Researcher: The starting design is an antibody Fv: VH: QVQLQESGPGLVKPSETLSLTCTVSGFSVSGSYLHWVRQAPGKGLEWLGVITYGGNTYYNTPFTSRLTISVDTSKNQFSLKLSSVTAADTAVYYCAREEKIPFDHWGQGTLVTVSS VL: EIVLTQSPDFQSVTPKEKVTITCRASQSDYGLIHWYQQKPDQSPKLLIKHDDTLQSGIPSRFSGSGSGTDFTLTINSLEAEDAATYYCQQNLDDRATFGQGTKLEIK

Its target is the ribonuclease P protein component from Verrucomicrobiota: MRFRAEQHMRRQRDFRDAREKGRRQDCGAFTLWWYRRPPENTADVVVPMTPIHGPRVGVIASTAAVGIAVKRARAKRRMREIFRQHQNLVPPDCDLLMVARAALNRLEYSEIEQKFVDACRKLFPSHAT

Computed backbone of the complex, before any changes:
């Protein structure tokens, strides 16, 4: 499944919106926040307002939760890869934010993957294809 | 309408277990993140821990071996137990609800003194 | 855990002055800062959530701002009732951290 550059959340506001305006699920090894992006600023539109480029992902691994830079980079890579593999479970207008806890680095990739997949199926049952 | 109220003994002897209960109304304990925070006399706020939806608990590092937070959904309460207390554990203890990261409602606090 | 350092620790202020309290986070992990007011013998009260959003019922003389690791709480015309201790807080990974507090007293 293709993962485009615009599917990365990069701006501080994107991360803020996911937590301020979104909802959350405690997945144990990480917290999953999701936020349905509003239609873009629109005056007049008969046409759909949102320039949807598919689901986006943000990942956070803090020094306090995860530790040194190498461990943080590993946690982030695994979370992004899980999103890439399973993004078809996520609505196209959705921003997902995964916030790692210390336990994430003690789990195997498949365990983290299963927690993500289970969460998405619970949260977005009508979207799974 | 959201209210939180701490209750429990105001005096605890050293080496014993401090035990407090937070009774909540206007919301369900099973649907909220619920925190304990304390404040030693003349000092700042110190976060102790949280119980999240589904019963997962996360504790501040210095308290990991001594702290237990639990919930009783039938009484709409959640509780704190802090074992092996010393005079350094003398503080006002607050329970608080978390709504999308900030603690939007707090109990009035209860002073617990650890003294012989 | 993100360490939050407030400045100043204490400030004696005159009514109607503009007061600025700073909070510096030890790292910029896209954390959101919340501000609480605590008057003597009272519970903390949420003032500002998510860096800059005023909590319902809080006077408009309070405002929050910041970016990166540096955040501020501003009181644009101090009133006598604003004498209190102010705390910044983050809660990024469900492990909350408070700043050490800033006490404001009226001259």
């Amino acid at each position: 499944m293709r993962f485009r550059a615009e599917q990365h959340m990069r701006r501080q506001r994107d991360f803020r919106d996911a937590r301020e305006k979104g909802r959350r699920q405690d997945c144990g090894a990480f917290t999953l926040w999701w936020y349905r992006r509003p239609p873009e600023n629109t005056a007049d539109v008969v046409v759909p307002m949102t320039p949807i480029h598919g689901p986006r992902v943000g990942v956070i691994a803090s020094t306090a939760a995860v530790g040194i830079a190498v461990k943080r980079a590993r946690a982030k890579r695994r979370m992004r890869e899980i999103f890439r593999q399973h993004q078809n479970l996520v609505p196209p207008d959705c921003d997902l934010l995964m916030v790692a806890r210390a336990a994430l680095n003690r789990l195997e990739y498949s365990e983290i993957e299963q927690k993500f997949v289970d969460a998405c199926r619970k949260l977005f049952p009508s979207h799974a294809t | 309408q959201v209210q939180l109220q701490e209750s429990g003994p105001g005096l605890v002897k050293p080496s014993e277990t401090l035990s407090l209960t937070c009774t909540v109304s206007g919301f369900s304990v099973s649907g909220s993140y619920l925190h304990w925070v304390r404040q030693a006399p003349g000092k700042g706020l110190e976060w102790l821990g949280v119980i999240t939806y589904g019963g997962n608990t996360y504790y501040n590092t210095p308290f990991t071996s001594r702290l237990t937070i639990s919930v009783d959904t039938s009484k709409n309460q959640f509780s704190l137990k802090l074992s092996s207390v010393t005079a350094a554990d003398t503080a006002v203890y607050y329970c608080a609800r978390e709504e999308k990261i900030p603690f939007d409602h707090w109990g009035q606090g209860t002073l617990v003194t650890v003294s012989s | 855990e993100i360490v939050l350092t407030q400045s100043p620790d204490f400030q004696s202020v005159t009514p109607k002055e503009k007061v600025t309290i700073t909070c510096r986070a030890s790292q910029s992990d896209y954390g959101l800062i919340h501000w609480y007011q605590q008057k003597p013998d009272q519970s903390p009260k949420l003032l500002i959530k998510h860096d800059d959003t005023l909590q319902s019922g809080i006077p408009s003389r309070f405002s929050g701002s910041g970016s990166g690791t540096d955040f501020t709480l501003t009181i644009n015309s101090l009133e006598a009732e604003d004498a209190a201790t102010y705390y910044c807080q983050q809660n990024l990974d469900d492990r909350a951290t408070f700043g050490q507090g800033t006490k404001l007293e009226i001259k």

How does the Fv sit?

Modeller: All structures and outcomes here are computed predictions, not binding measurements. Numbering is sequential along each chain; binder residues are marked heavy or light, and the rest are the target's.

Heavy T52, N56 and Y58 hydrogen-bond to D26 on a target strand. Nearby, target R24 lies against heavy Y33 and forms salt bridges with heavy E98 and light D94. Light Y30 and L92 cover hydrophobic residues, while light L32, H50 and D52 meet the helix bearing target R16, R19 and E20. This design is our template until a variant outranks it.

Researcher: Does heavy Y58W + light H50K improve predicted affinity?

Modeller: No, it drops sharply. Heavy Y58 hydrogen-bonds to D26 and R101, and light H50 rests against E20. Tryptophan lacks tyrosine's hydroxyl, which may matter, but the variant has no reliable placement and neither mutation is isolated.

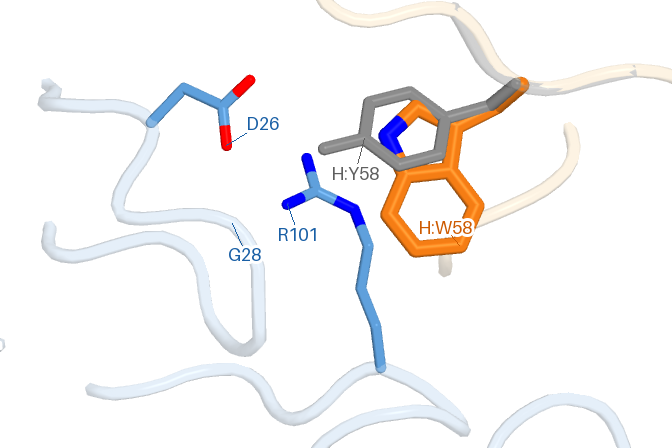
Heavy Y58W is overlaid on the template pose near D26 and R101, with the old side chain gray, the new orange and target residues blue. Only one of the repeated predictions is pictured each time, with dashes for its possible hydrogen bonds; the text follows the consensus of the predictions, so the two can differ.

Researcher: What affinity change is expected for heavy N56Y + light L32D?

Modeller: A large predicted decrease, with no dependable pose. Heavy N56 hydrogen-bonds to D26, where tyrosine may be too bulky. Light L32 lies against R16 and R19; aspartate complements their charge but offers less packing surface. Either mutation could be responsible.

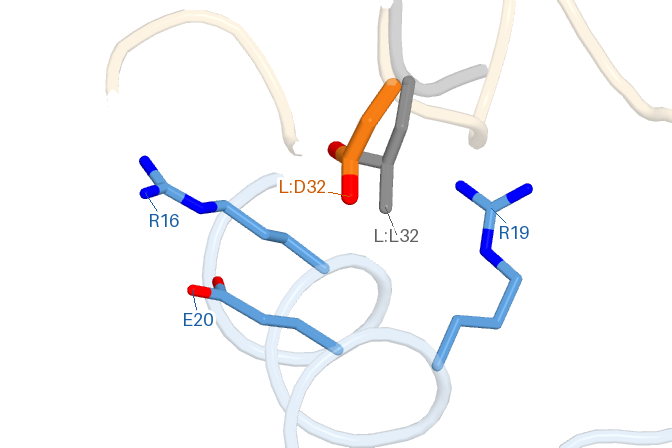
Light L32D is overlaid on the template pose near R16, R19 and E20.

Researcher: After heavy Y58H + light D93N, should the binder attach better?

Modeller: No, it is predicted to attach less well. Heavy H58 keeps tyrosine's contacts. Light position 93, previously marginal, now meets V99 and hydrogen-bonds to R101 and the A100 backbone. However, light D94 ends up near the similarly charged D26, and repulsion may outweigh those gains.

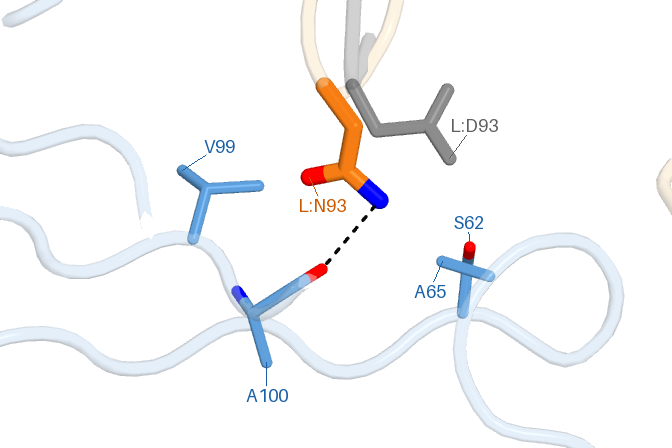
Light D93N is shown with S62, A65, V99 and A100.

Researcher: Is heavy Y33W + light D93V a stronger predicted binder than the template?

Modeller: No, it is modelled as far weaker, and its contacts are uncertain. A larger ring might disturb heavy Y33's fit against R24, or branched valine might sit poorly where light D93 grazes the target.

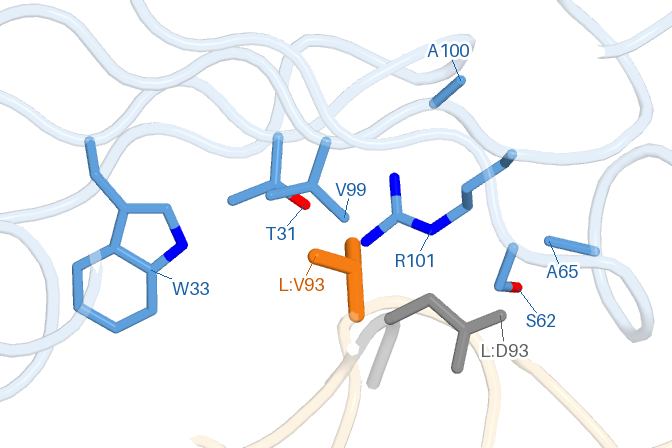
Light D93V is overlaid on the template pose near V99, A100 and R101.

Researcher: Is heavy Y58D + heavy E98W expected to bind worse?

Modeller: Yes, far worse in the prediction, with no settled placement. The pair removes heavy E98's salt bridge to R24 and replaces the tyrosine bonded to acidic D26 with another acid. Both are plausible costs.

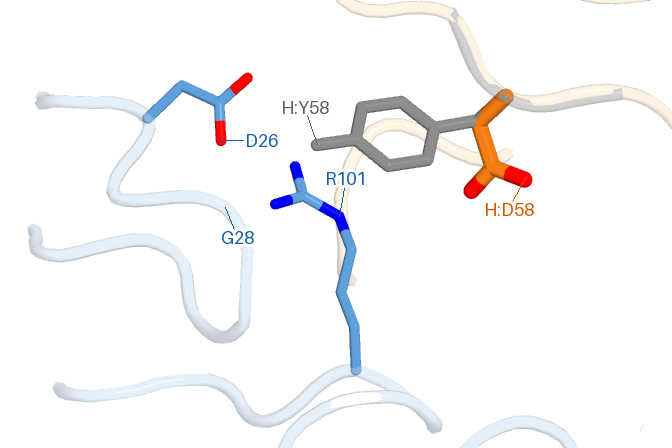
Heavy Y58D is overlaid on the template pose near D26 and R101.

Researcher: Where does heavy K100W + light Y30I land relative to the template?

Modeller: Far below it in the predictions, without a trustworthy pose. Heavy K100 only skims the target, whereas light Y30 nestles against Q12, F15 and I60 and makes a backbone hydrogen bond with R19. Losing that ring is a plausible cause, though this pair cannot establish it.

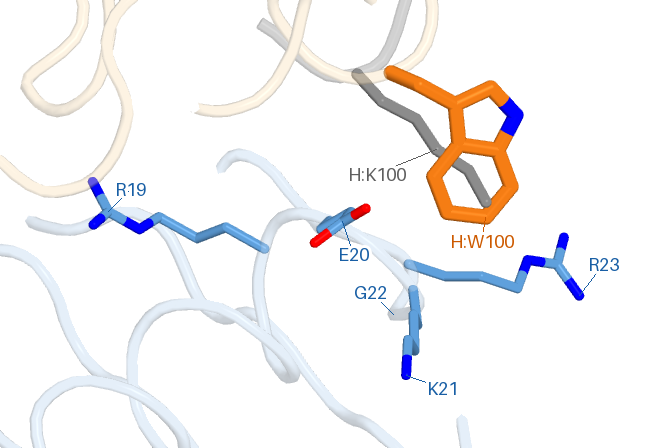
Heavy K100W is overlaid on the template pose near R19, E20 and K21.

Researcher: Does light D94Q improve modelled affinity?

Modeller: No, it falls steeply. Light D94 forms salt bridges with R24 and R101 and hydrogen-bonds to T31. The variant cannot be placed reliably. Glutamine can hydrogen-bond but is neutral and longer, suggesting that the charge, and perhaps the short reach, matters between these arginines.

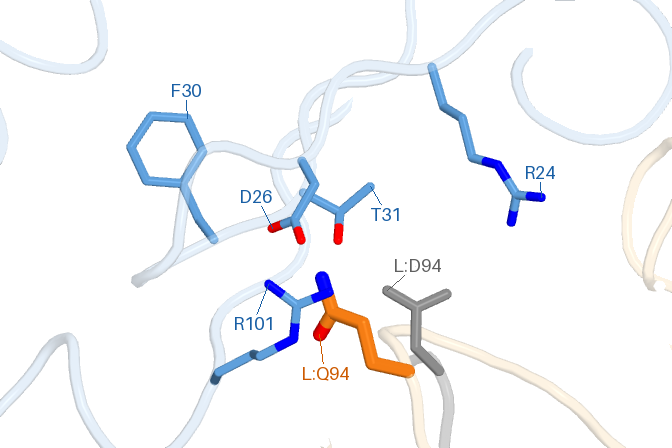
Light D94Q is overlaid on the template pose near R24, T31 and R101.

Researcher: What is the expected affinity change for light L32F?

Modeller: A predicted decrease. Phenylalanine lies against R16 and R19 as leucine does, and light D94 adds packing against R101. These contacts do not explain the loss.

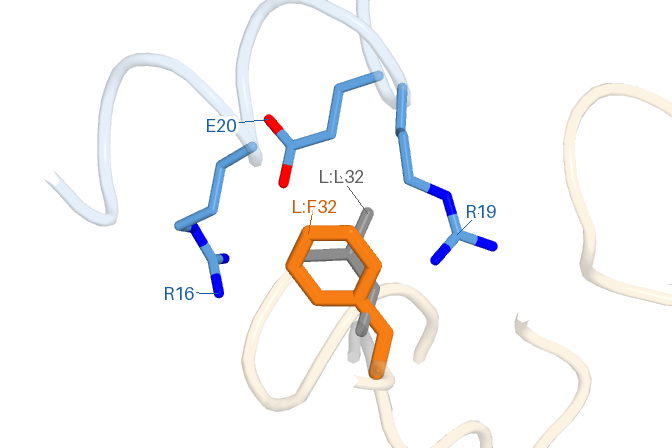
Light L32F is shown with R16, R19 and E20.

Researcher: With light Y30V, is the binder predicted to attach better?

Modeller: No, much less well, and no clear pose emerges from the prediction. Valine is hydrophobic but probably too small to cover Q12, F15 and I60 as tyrosine does. Here the loss belongs to light position 30 alone.

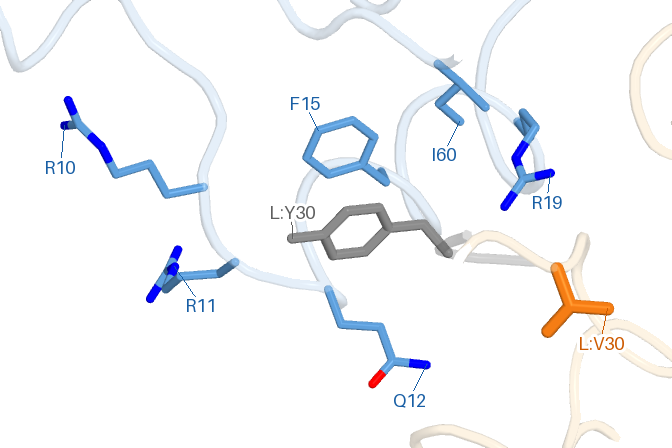
Light Y30V is overlaid on the template pose near Q12, F15 and I60.

Researcher: Is heavy Y58K + heavy K100Y modelled as a stronger binder?

Modeller: No, it is predicted to be much weaker, with its position unresolved. Lysine at heavy 58 might suit D26, but it removes the ring against R101 and could repel that arginine. The effect of replacing the peripheral heavy K100 cannot be separated out.

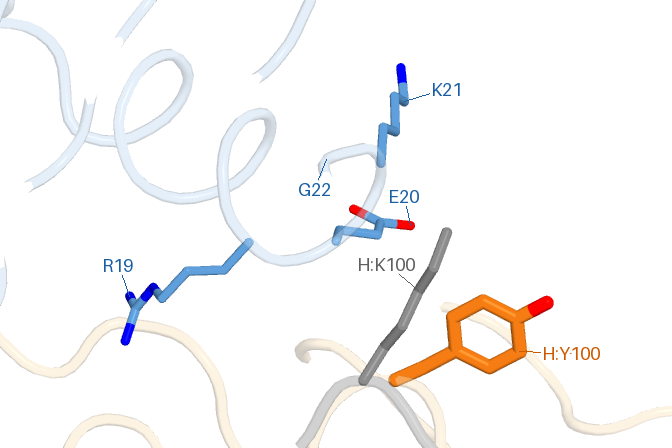
Heavy K100Y is overlaid on the template pose near R19, E20 and G22.

Researcher: Is light Y30I + light T53K predicted to bind worse?

Modeller: Yes, computed binding is far worse, and the new contacts are uncertain. Light T53 only brushes R16 and E20. Isoleucine at light 30 probably shares valine's difficulty in replacing a broad ring, although the lysine may also contribute.

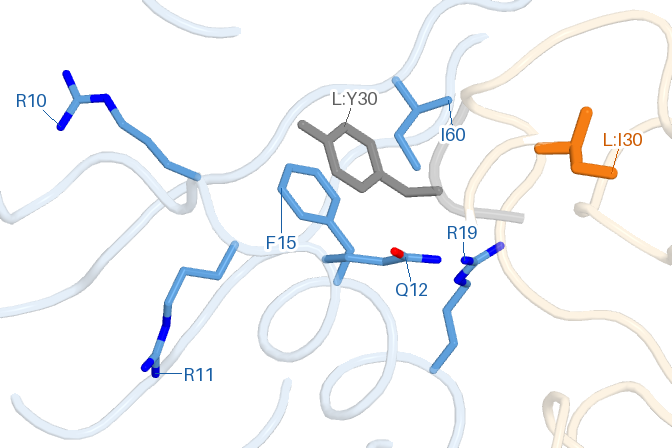
Light Y30I is overlaid on the template pose near Q12, F15 and I60.

Researcher: Where does heavy K100N + light Y30F rank against the template?

Modeller: Far below it, with no credible modelled pose. Phenylalanine preserves the ring that meets F15 and I60, so either light Y30's hydroxyl matters or heavy K100 contributes more than its glancing contact suggests. The contacts do not settle this.

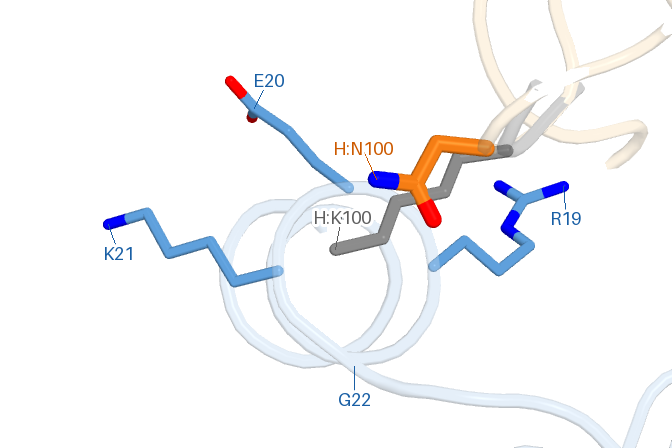
Heavy K100N is overlaid on the template pose near R19, E20 and G22.

Researcher: Does light L32Y raise predicted affinity?

Modeller: No, it drops. Tyrosine still meets R16 and R19, while light D29 gains a hydrogen bond to the T63 backbone and light D93 contacts T31. But heavy I101 loses R19, light Y30 loses Q12, and light D94 loses its R24 salt bridge. Taken with phenylalanine, this suggests that aromatic bulk fits less well than leucine here.

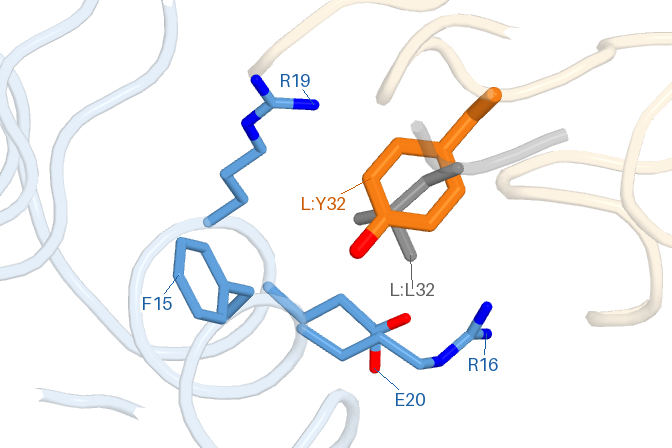
Light L32Y is shown with F15, R16, R19 and E20.

Researcher: What affinity change is expected from heavy E98D?

Modeller: A predicted increase. Aspartate keeps the salt bridge to R24 and adds a backbone hydrogen bond with it. The same charge on a side chain one carbon shorter may let the loop settle closer. This variant becomes the template.

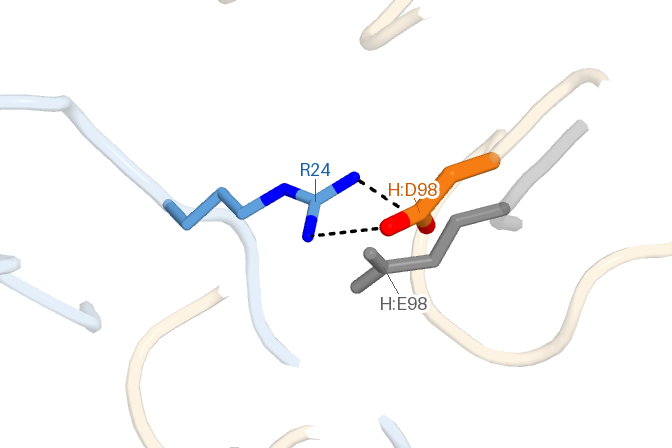
Heavy E98D is shown with R24.

Researcher: After heavy Y53N + light G31I, should the binder attach better?

Modeller: Yes, it is predicted to attach better. Heavy Y53 hardly reaches R24, whereas asparagine hydrogen-bonds to the R24 and D26 backbones and both bonds to and rests against Q25. A small amide suits a strand's exposed backbone groups. Light position 31 goes from grazing Q12 to no stable contact, and light D93 gains a backbone hydrogen bond with R101. Neither mutation is isolated, and both enter the template.

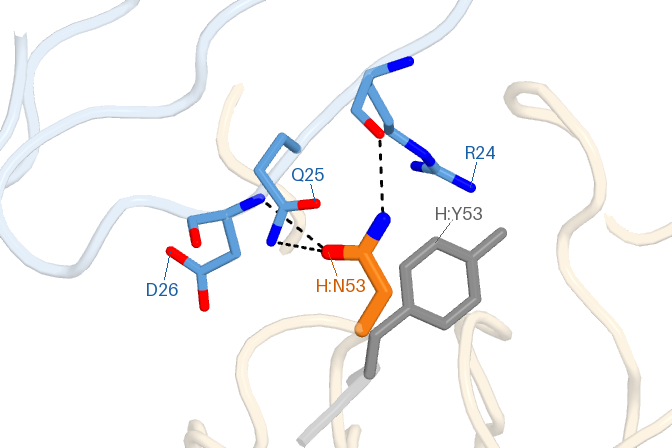
Heavy Y53N is shown with R24, Q25 and D26.

Researcher: Is heavy G54R + heavy I101E a stronger predicted binder than that template?

Modeller: Yes, it is modelled as stronger. Heavy position 101 trades packing against W33 for a salt bridge with R19. Heavy R54 lies against D26, which glycine scarcely touches, though it also approaches the positive K122. Heavy K100 gains packing against W33, and light L92 against V99, while heavy N53 loses Q25 and the D26 backbone. Better charge matching may outweigh those costs. The pair is carried forward together.

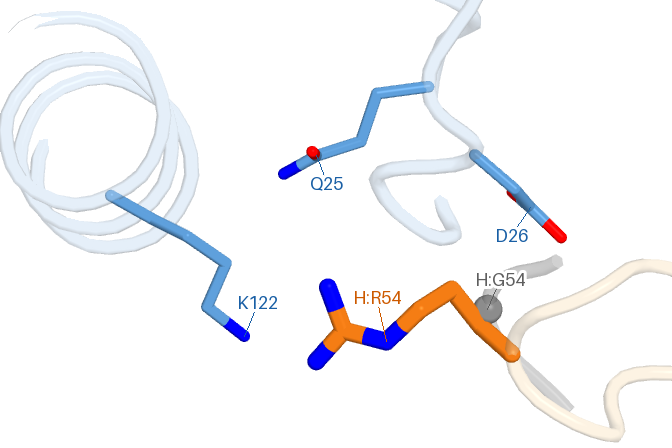
Heavy G54R is shown with Q25, D26 and K122.

Researcher: Is heavy K100Q + light T53D expected to bind worse?

Modeller: No, predicted binding is comparable. Glutamine keeps heavy K100's contacts with W33 and the G22 backbone, adding a hydrogen bond to the R19 backbone. Light T53's hydrogen bonds to R16 and E20 give way to an acid near acidic E20, while light D51 gains a salt bridge with R16. Gains and losses may cancel, and the template stays.

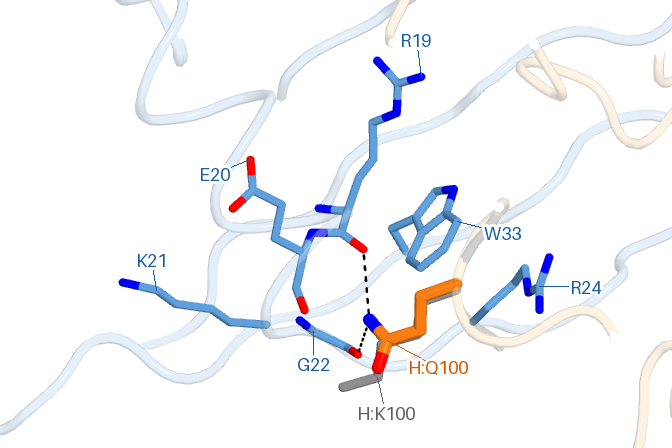
Heavy K100Q is shown with R19, G22 and W33.

Researcher: Which design ranks highest overall?

Modeller: The one carrying heavy Y53N + heavy G54R + heavy E98D + heavy I101E + light G31I. It has a confidently modelled interface and ranks far above the start. Its sequence is: VH: QVQLQESGPGLVKPSETLSLTCTVSGFSVSGSYLHWVRQAPGKGLEWLGVITNRGNTYYNTPFTSRLTISVDTSKNQFSLKLSSVTAADTAVYYCARDEKEPFDHWGQGTLVTVSS VL: EIVLTQSPDFQSVTPKEKVTITCRASQSDYILIHWYQQKPDQSPKLLIKHDDTLQSGIPSRFSGSGSGTDFTLTINSLEAEDAATYYCQQNLDDRATFGQGTKLEIK

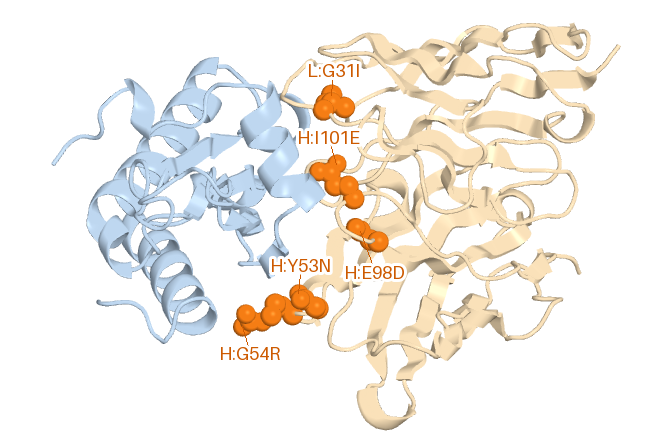
The final complex shows the target in pale blue and the binder in pale orange, with side chains that differ from the start as orange spheres.

Researcher: What does this target want from a binder?

Modeller: The predictions favor well-placed acids facing its arginines: aspartate at light 94 between R24 and R101, and aspartate over glutamate at heavy 98. Glutamate at heavy 101, facing R19, also appears suitable, though its support comes from a paired change.

Around D26, they favor hydrogen-bonding side chains, with heavy T52, N56 and Y58 retained and heavy N53 and R54 each arriving in an improved pair. For packing, they favor tyrosine at light 30 against Q12, F15 and I60, and leucine at light 32 against R16 and R19. Light L92 covers I60 and V99, but is never varied.

They argue against neutralizing light D94, shrinking light Y30 or putting an aromatic ring at light 32. Every replacement of heavy Y58 also ranks lower, though always alongside another mutation. Extra contacts alone are a poor guide, since several variants gain some and are still predicted to bind less well.